User: The target is a Spo0E family aspartyl-phosphate phosphatase from Cyanophyceae, possibly a single domain: MMRICEIVQQTLKTGYLSIESENQLRLLLQTTKYQLEDLKAFMQLQQSAMTGAVIQESRELRHCVKH

The starting nanobody is: QVQLQESGGGLVQAGGSLRLSCAASGRISSLLFIGWYRQAPGKEREFVATILSTGGTIYADSVKGRFTISRDNAKNTVYLQMNSLKPEDTAVYYCAALPESSSGGILDVDGDDGYWGQGTQVTVSS

Predicted starting complex, target first:
């Protein structure tokens, strides 16, 4: 399983967060194995998603099944 | 379902301190994270500090060393201790959270799965 910082780097490179990567992040954030570098990366990714620089697959699918 | 209520804002002179509180209606230990964002007039909302369910803390560079986030699970409350306040810290401060069992995105607390408080004004005069 990739580290949080590795998932973040991959996601920032592609501009796209898959549901699979999102689930991995959710699990990793609930462990105590992360380091400060990982948490800083996660907040950077969150900011990028808030500005629209990263597209979340889960959000895109939710827009399609809004009813 | 979680409702968040901020308190502790106000007017303070530069160099002063304030302690913000965020009271939650659900157990904060079941939240993936809970934290603070702020928005100054004419600016975008920005991240300030967060505490994860595991106890890890993260701070924006602009507040590191001056602000401290903490939680009291028994009181179901998260605190932001703000020291050495500057006029640039003037903003509406919001408490926001995302639950561990959220089925939505984890990156955008503005989504349907995120919870936000109403905000508390902090004004730092020079």
């Amino acid at each position: 399983m990739m580290r949080i910082c590795e998932i973040v780097q991959q996601t920032l490179k592609t501009g796209y967060l898959s549901i699979e990567s999102e689930n991995q992040l959710r699990l990793l954030l609930q462990t105590t194995k992360y380091q400060l570098e990982d948490l800083k990366a996660f907040m950077q990714l969150q900011q990028s998603a808030m500005t629209g620089a990263v597209i979340q697959e889960s959000r895109e699918l939710r827009h399609c099944v809004k009813h | 379902q979680v409702q968040l209520q901020e308190s502790g804002g106000g007017l303070v002179q530069a160099g002063g301190s304030l302690r913000l509180s965020c009271a939650a209606s659900g157990r904060i230990s079941s939240l993936l994270f809970i934290g603070w964002y702020r928005q100054a007039p004419g600016k975008e909302r920005e991240f300030v500090a967060t505490i994860l369910s595991t106890g890890g803390t993260i701070y924006a560079d602009s507040v590191k060393g001056r602000f401290t986030i903490s939680r009291d699970n028994a009181k179901n409350t998260v605190y932001l201790q703000m020291n050495s306040l500057k006029p640039e810290d003037t903003a509406v401060y919001y408490c926001a959270a995302l639950p561990e069992s959220s089925s939505g995105g984890i990156l955008d607390v503005d989504g349907d799965d995120g919870y936000w408080g109403q905000g508390t004004q902090v004004t730092v005069s020079s």

Where do they meet?

Expert: On a mostly helical surface. Binder Leu32, Phe33, Leu52, Ile58 and Ile106 cover a hydrophobic patch around target Leu29, Leu39, Phe42 and Met43. In the binder's CDR3 loop, Asp108 and Asp113 form salt bridges with target Arg59 and Arg62. All structures and binding effects here are computed, with none checked by experiment.

User: Each round builds on the baseline, the best design so far. Tell me what T54M+E100Y+L107W+D112E does to affinity.

Expert: It lowers predicted affinity. Binder Thr54 originally hydrogen-bonds to target Tyr34, while binder Leu107 nestles among target Leu17, Phe42 and Leu45. Methionine lacks that hydroxyl and tryptophan may crowd the pocket, but the variant has no reliable pose to confirm either explanation.

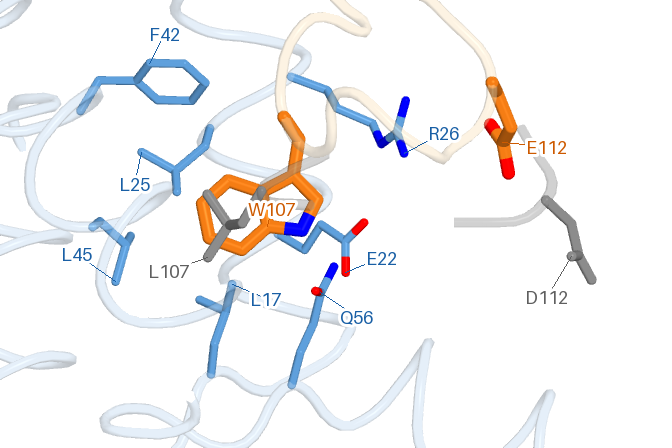
L107W and D112E are shown with target Leu17, Phe42 and Leu45, with old side chains gray, new ones orange and target residues blue. Here and below, any dashes link polar atoms that lie close in one sampled model; the text follows the consensus of the predictions, so the two can differ.

User: Can I order L32F+F33H+I58D+G111S without worrying about losing binding?

Expert: No, binding is predicted to drop. In the baseline, binder Phe33 rests against target Phe42, and binder Ile58 against target Leu39 and Met43. The variant's placement is uncertain, though polar histidine and charged aspartate plausibly suit these oily neighbors poorly.

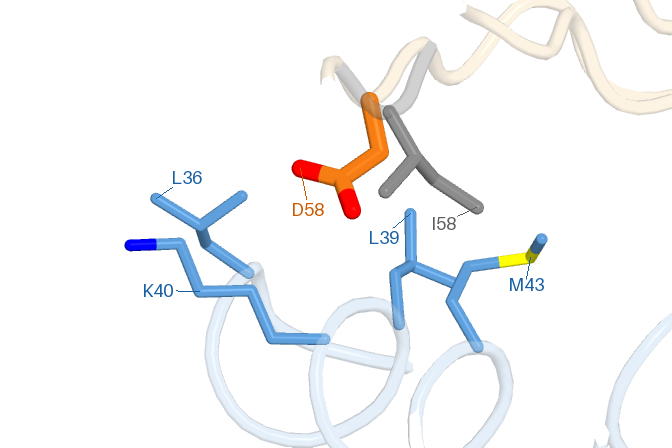
I58D is laid onto the earlier pose beside target Leu36, Leu39, Lys40 and Met43.

User: Does L32W+E100Q+L107H+D108L bind less or more avidly than the baseline?

Expert: Less avidly, by prediction. D108L removes the charge that pairs with target Arg59, and L107H puts a polar ring where leucine meets target Phe42 and Leu45. Without a trustworthy pose, these remain possible causes.

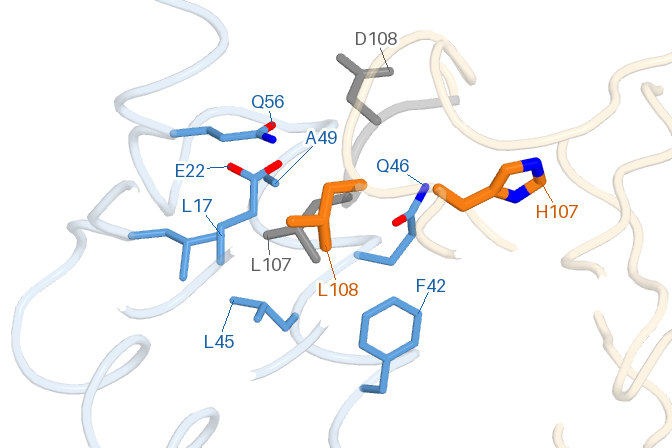
D108L and L107H appear with target Leu17, Phe42, Leu45 and Gln56.

User: After F33Y+I58Y+G105L+D112E, does binding go down?

Expert: No, predicted binding goes up, and this becomes the baseline. Binder Tyr33 keeps the contact with target Phe42 and adds a hydrogen bond to target Gln46. The larger binder Tyr58 extends beyond target Leu39 and Met43 to Leu36 and Lys40. Binder Glu112, longer than aspartate, turns a faint contact with target Arg62 into a salt bridge and hydrogen-bonds to target His63.

Where glycine only grazes the surface, binder Leu105 settles against target Glu22, Leu25, Arg26, Leu29 and Phe42. It takes over the backbone bond to Glu22 from binder Ile106, which gains target Gln46 and Gln56. The mutations arrive together, so none earns individual credit.

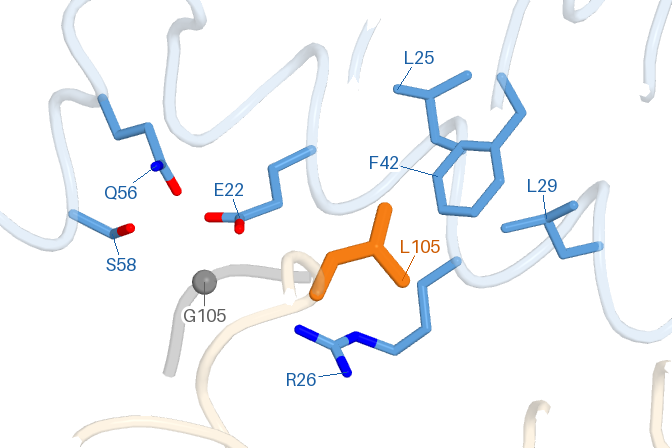
G105L is shown among target Glu22, Leu25, Arg26, Leu29 and Phe42.

User: Might Y33F+Y58I+L105N+L107K bind more poorly?

Expert: Yes, much poorer binding is expected. The reversions remove the hydroxyl that bonds to target Gln46 and the ring that reaches target Leu36. L105N makes a well-packed position polar, and L107K adds a charge nearby. No dependable pose emerges to separate their effects.

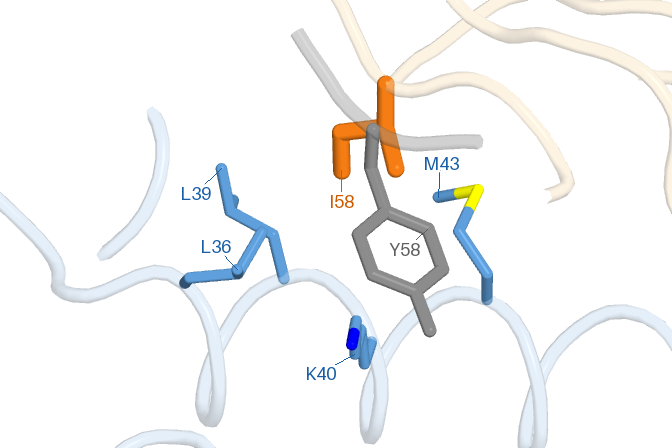
Y58I appears beside target Leu36, Leu39, Lys40 and Met43.

User: Tell me what Y33W alone does to affinity.

Expert: It lowers modeled affinity. Tryptophan at this CDR1 position only brushes target Phe42 and Gln46. Tyrosine's hydrogen bond to Gln46 disappears, as does the one from binder Tyr37, although binder Leu107 gains a backbone bond there. The bulkier ring apparently fits less well.

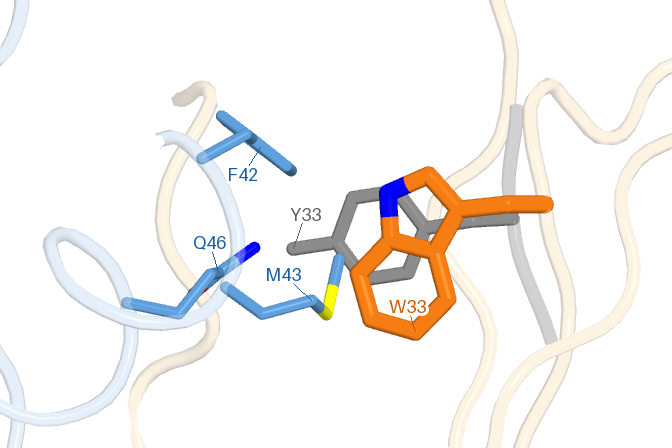
Y33W is shown with target Phe42, Met43 and Gln46.

User: Can I order L52F without risking binding?

Expert: Yes, predicted binding improves greatly, making this the new baseline. In CDR2, leucine touches target Leu29, Tyr34 and Leu39, whereas phenylalanine trades Tyr34 for Phe42. The ring probably fills this hydrophobic patch better, outweighing a few contacts lost elsewhere.

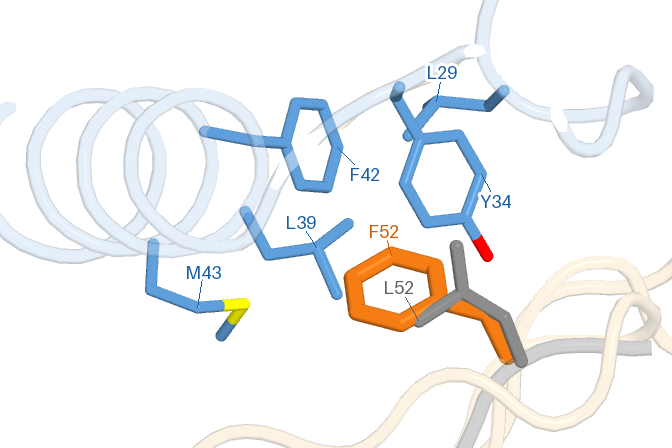
L52F sits among target Leu29, Tyr34, Leu39 and Phe42.

User: Does G104Y bind less or more avidly than that baseline?

Expert: About equally avidly in the predictions, so Gly104 stays. Unlike glycine, tyrosine lies against target Ser58, Arg59 and Arg62, with hydrogen bonds to Arg62 and, through backbone, Arg26. However, binder Tyr37 loses target Gln46, so gains and losses may cancel.

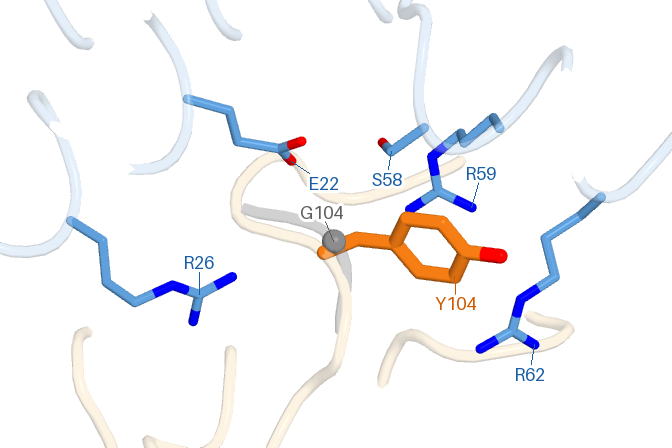
G104Y appears with target Arg26, Ser58, Arg59 and Arg62.

User: After S103Y+G104Y+L105F+D110N, does binding go down?

Expert: Yes, predicted binding falls sharply. Binder Phe105 retains target Glu22, Leu25 and Phe42 but loses Arg26, and binder Tyr37 again loses target Gln46. Binder position 103 keeps its backbone bond, 104 gains packing, and 110 still has no lasting contact. These modest changes do not fully explain so large a drop.

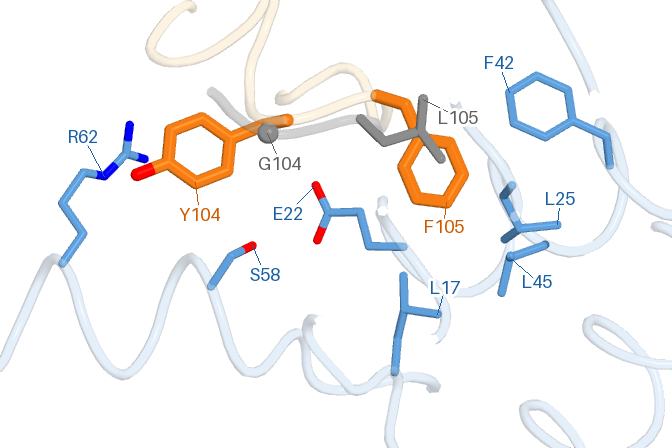
L105F and G104Y are shown with target Glu22, Leu25, Phe42 and Arg62.

User: Might Y33D+G104S+I106T+E112R bind more poorly?

Expert: Yes, poorer binding is expected. Binder Asp33 and Thr106 both lose target Phe42 and Gln46, while E112R gives up the hydrogen bond to target His63 and brings positive charge near the target's arginines. Binder Ser104 and Thr106 form new hydrogen bonds to target Gln56 and Arg59, which seemingly cannot compensate.

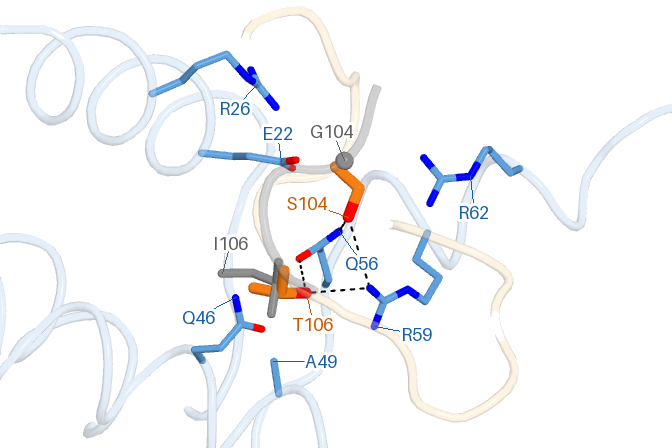
I106T and G104S appear with target Glu22, Ala49, Gln56 and Arg59.

User: Tell me what F52W+T54L+L105E+E112Q does to affinity.

Expert: It greatly lowers computed affinity. L105E puts a negative charge where leucine meets target Glu22, Leu25 and Phe42, which could cause repulsion. T54L removes the hydroxyl near target Tyr34, and F52W may overfill its site. These are inferences, since the variant cannot be placed reliably.

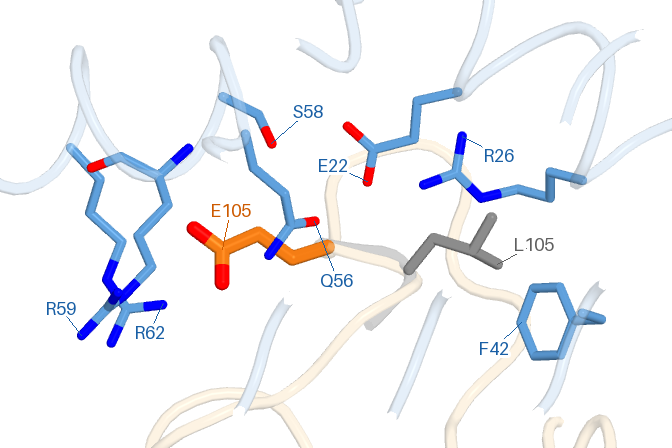
L105E is shown with target Glu22, Arg26 and Phe42.

User: Can I order S102W without worrying about binding?

Expert: No, binding is expected to drop. Binder Ser102 has a backbone hydrogen bond with target Arg26, whereas tryptophan merely skims that residue. Binder Gly104 picks up a similar bond, so the contacts leave the decline partly unexplained.

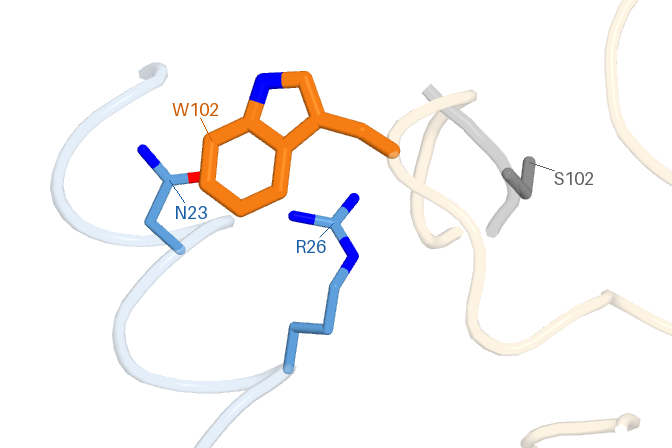
S102W appears near target Asn23 and Arg26, with the old binder laid onto the new pose.

User: Does Y33S bind less or more avidly than the baseline?

Expert: Less avidly, as modeled. Serine loses tyrosine's contacts with target Phe42 and Gln46, and binder Tyr37 also releases Gln46. A hydroxyl alone seems insufficient, probably because the ring supplies both packing and reach.

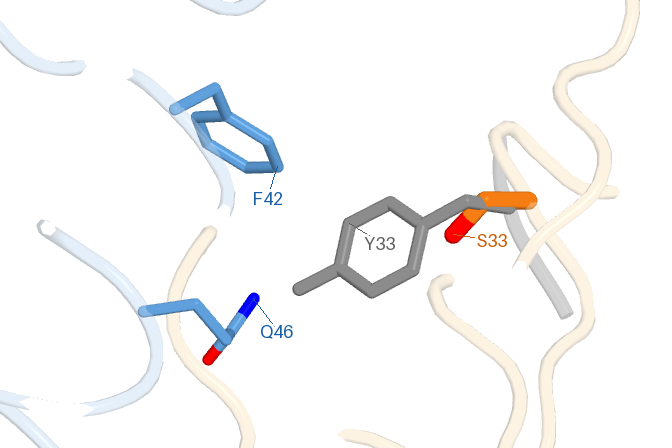
Y33S is shown with target Phe42 and Gln46.

User: After F52A+G104W+L105H+E112Q, does binding go down?

Expert: Yes, a steep fall is predicted. F52A strips away the ring lying against target Leu29, Leu39 and Phe42, while L105H adds polarity beside target Leu25 and Phe42. Disturbing both hydrophobic contacts is a plausible cause, though the new binding geometry is unresolved.

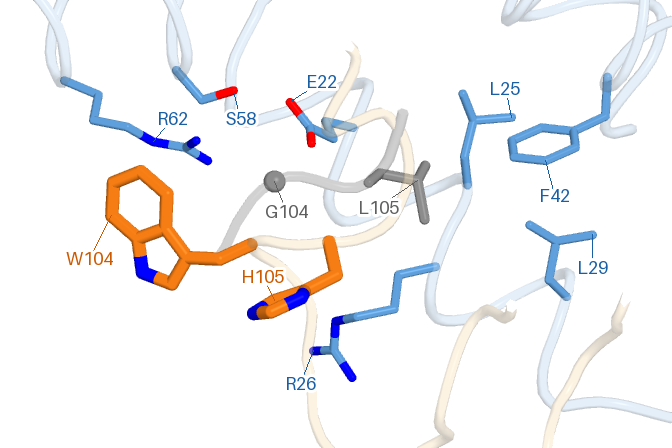
L105H and G104W appear with target Glu22, Leu25, Phe42 and Arg62.

User: Might Y33G+T54N+L105I+V109I bind more poorly?

Expert: Yes, far poorer binding is expected. The pose shifts: binder Gly33 makes no stable contact, binder Asn54 lacks the bond to target Tyr34, and binder Ile105 leaves leucine's site and just grazes target Gln46. Binder Ile109 gains packing against target Met50, apparently too little to offset those losses.

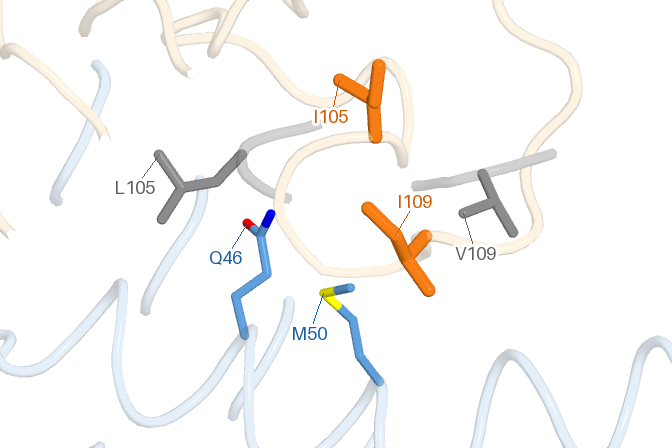
L105I and V109I are shown near target Gln46 and Met50, with the old binder laid onto the new pose.

User: Tell me what S102W+D108V+V109W+D113W does to affinity.

Expert: It lowers predicted affinity substantially. Replacing binder Asp108 and Asp113 removes the salt bridges to target Arg59 and Arg62, which likely outweighs binder Trp109's new packing against target Met50. S102W, unfavorable alone, may contribute despite keeping its backbone bond here.

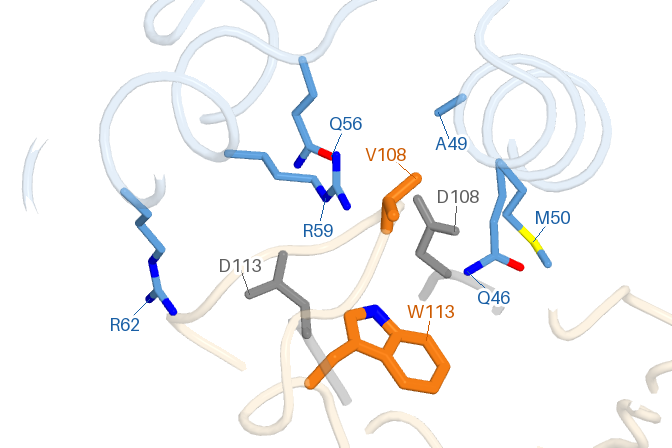
D108V and D113W appear with target Gln46, Arg59 and Arg62.

User: Which design comes out best overall?

Expert: The one carrying F33Y+L52F+I58Y+G105L+D112E, which has a confidently modeled interface and is predicted to bind far better than the start: QVQLQESGGGLVQAGGSLRLSCAASGRISSLLYIGWYRQAPGKEREFVATIFSTGGTYYADSVKGRFTISRDNAKNTVYLQMNSLKPEDTAVYYCAALPESSSGLILDVDGEDGYWGQGTQVTVSS

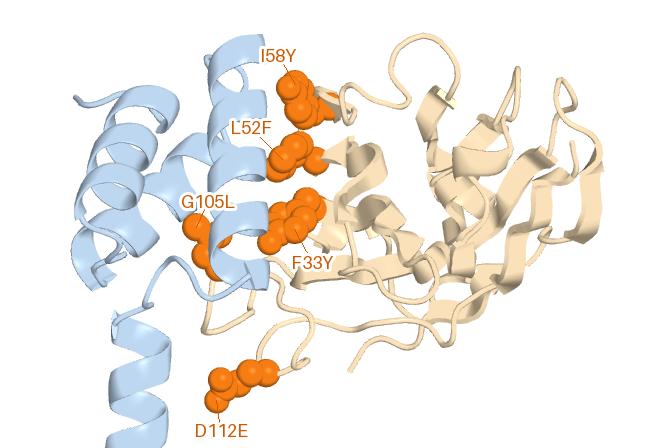
The final complex shows the target in pale blue and the binder in pale orange, with side chains that differ from the start as orange spheres.

User: What does this target want from a binder?

Expert: The predictions favor well-fitted hydrophobic side chains around target Phe42. Single mutations give the clearest support to binder Phe52 and to binder Tyr33, whose hydroxyl also reaches target Gln46. Binder Tyr58, Leu105 and Ile106 extend the packing, though their evidence comes from combined mutations. The same caveat applies at the polar edges, where binder Thr54 bonds to target Tyr34, and acidic binder Asp108, Glu112 and Asp113 face target Arg59, Arg62 and His63.

The predictions disfavor small residues or tryptophan at binder position 33, tryptophan at 102, and combinations that make the hydrophobic contacts polar or remove those CDR3 acids. Extra contacts seem to offer little when they displace existing ones.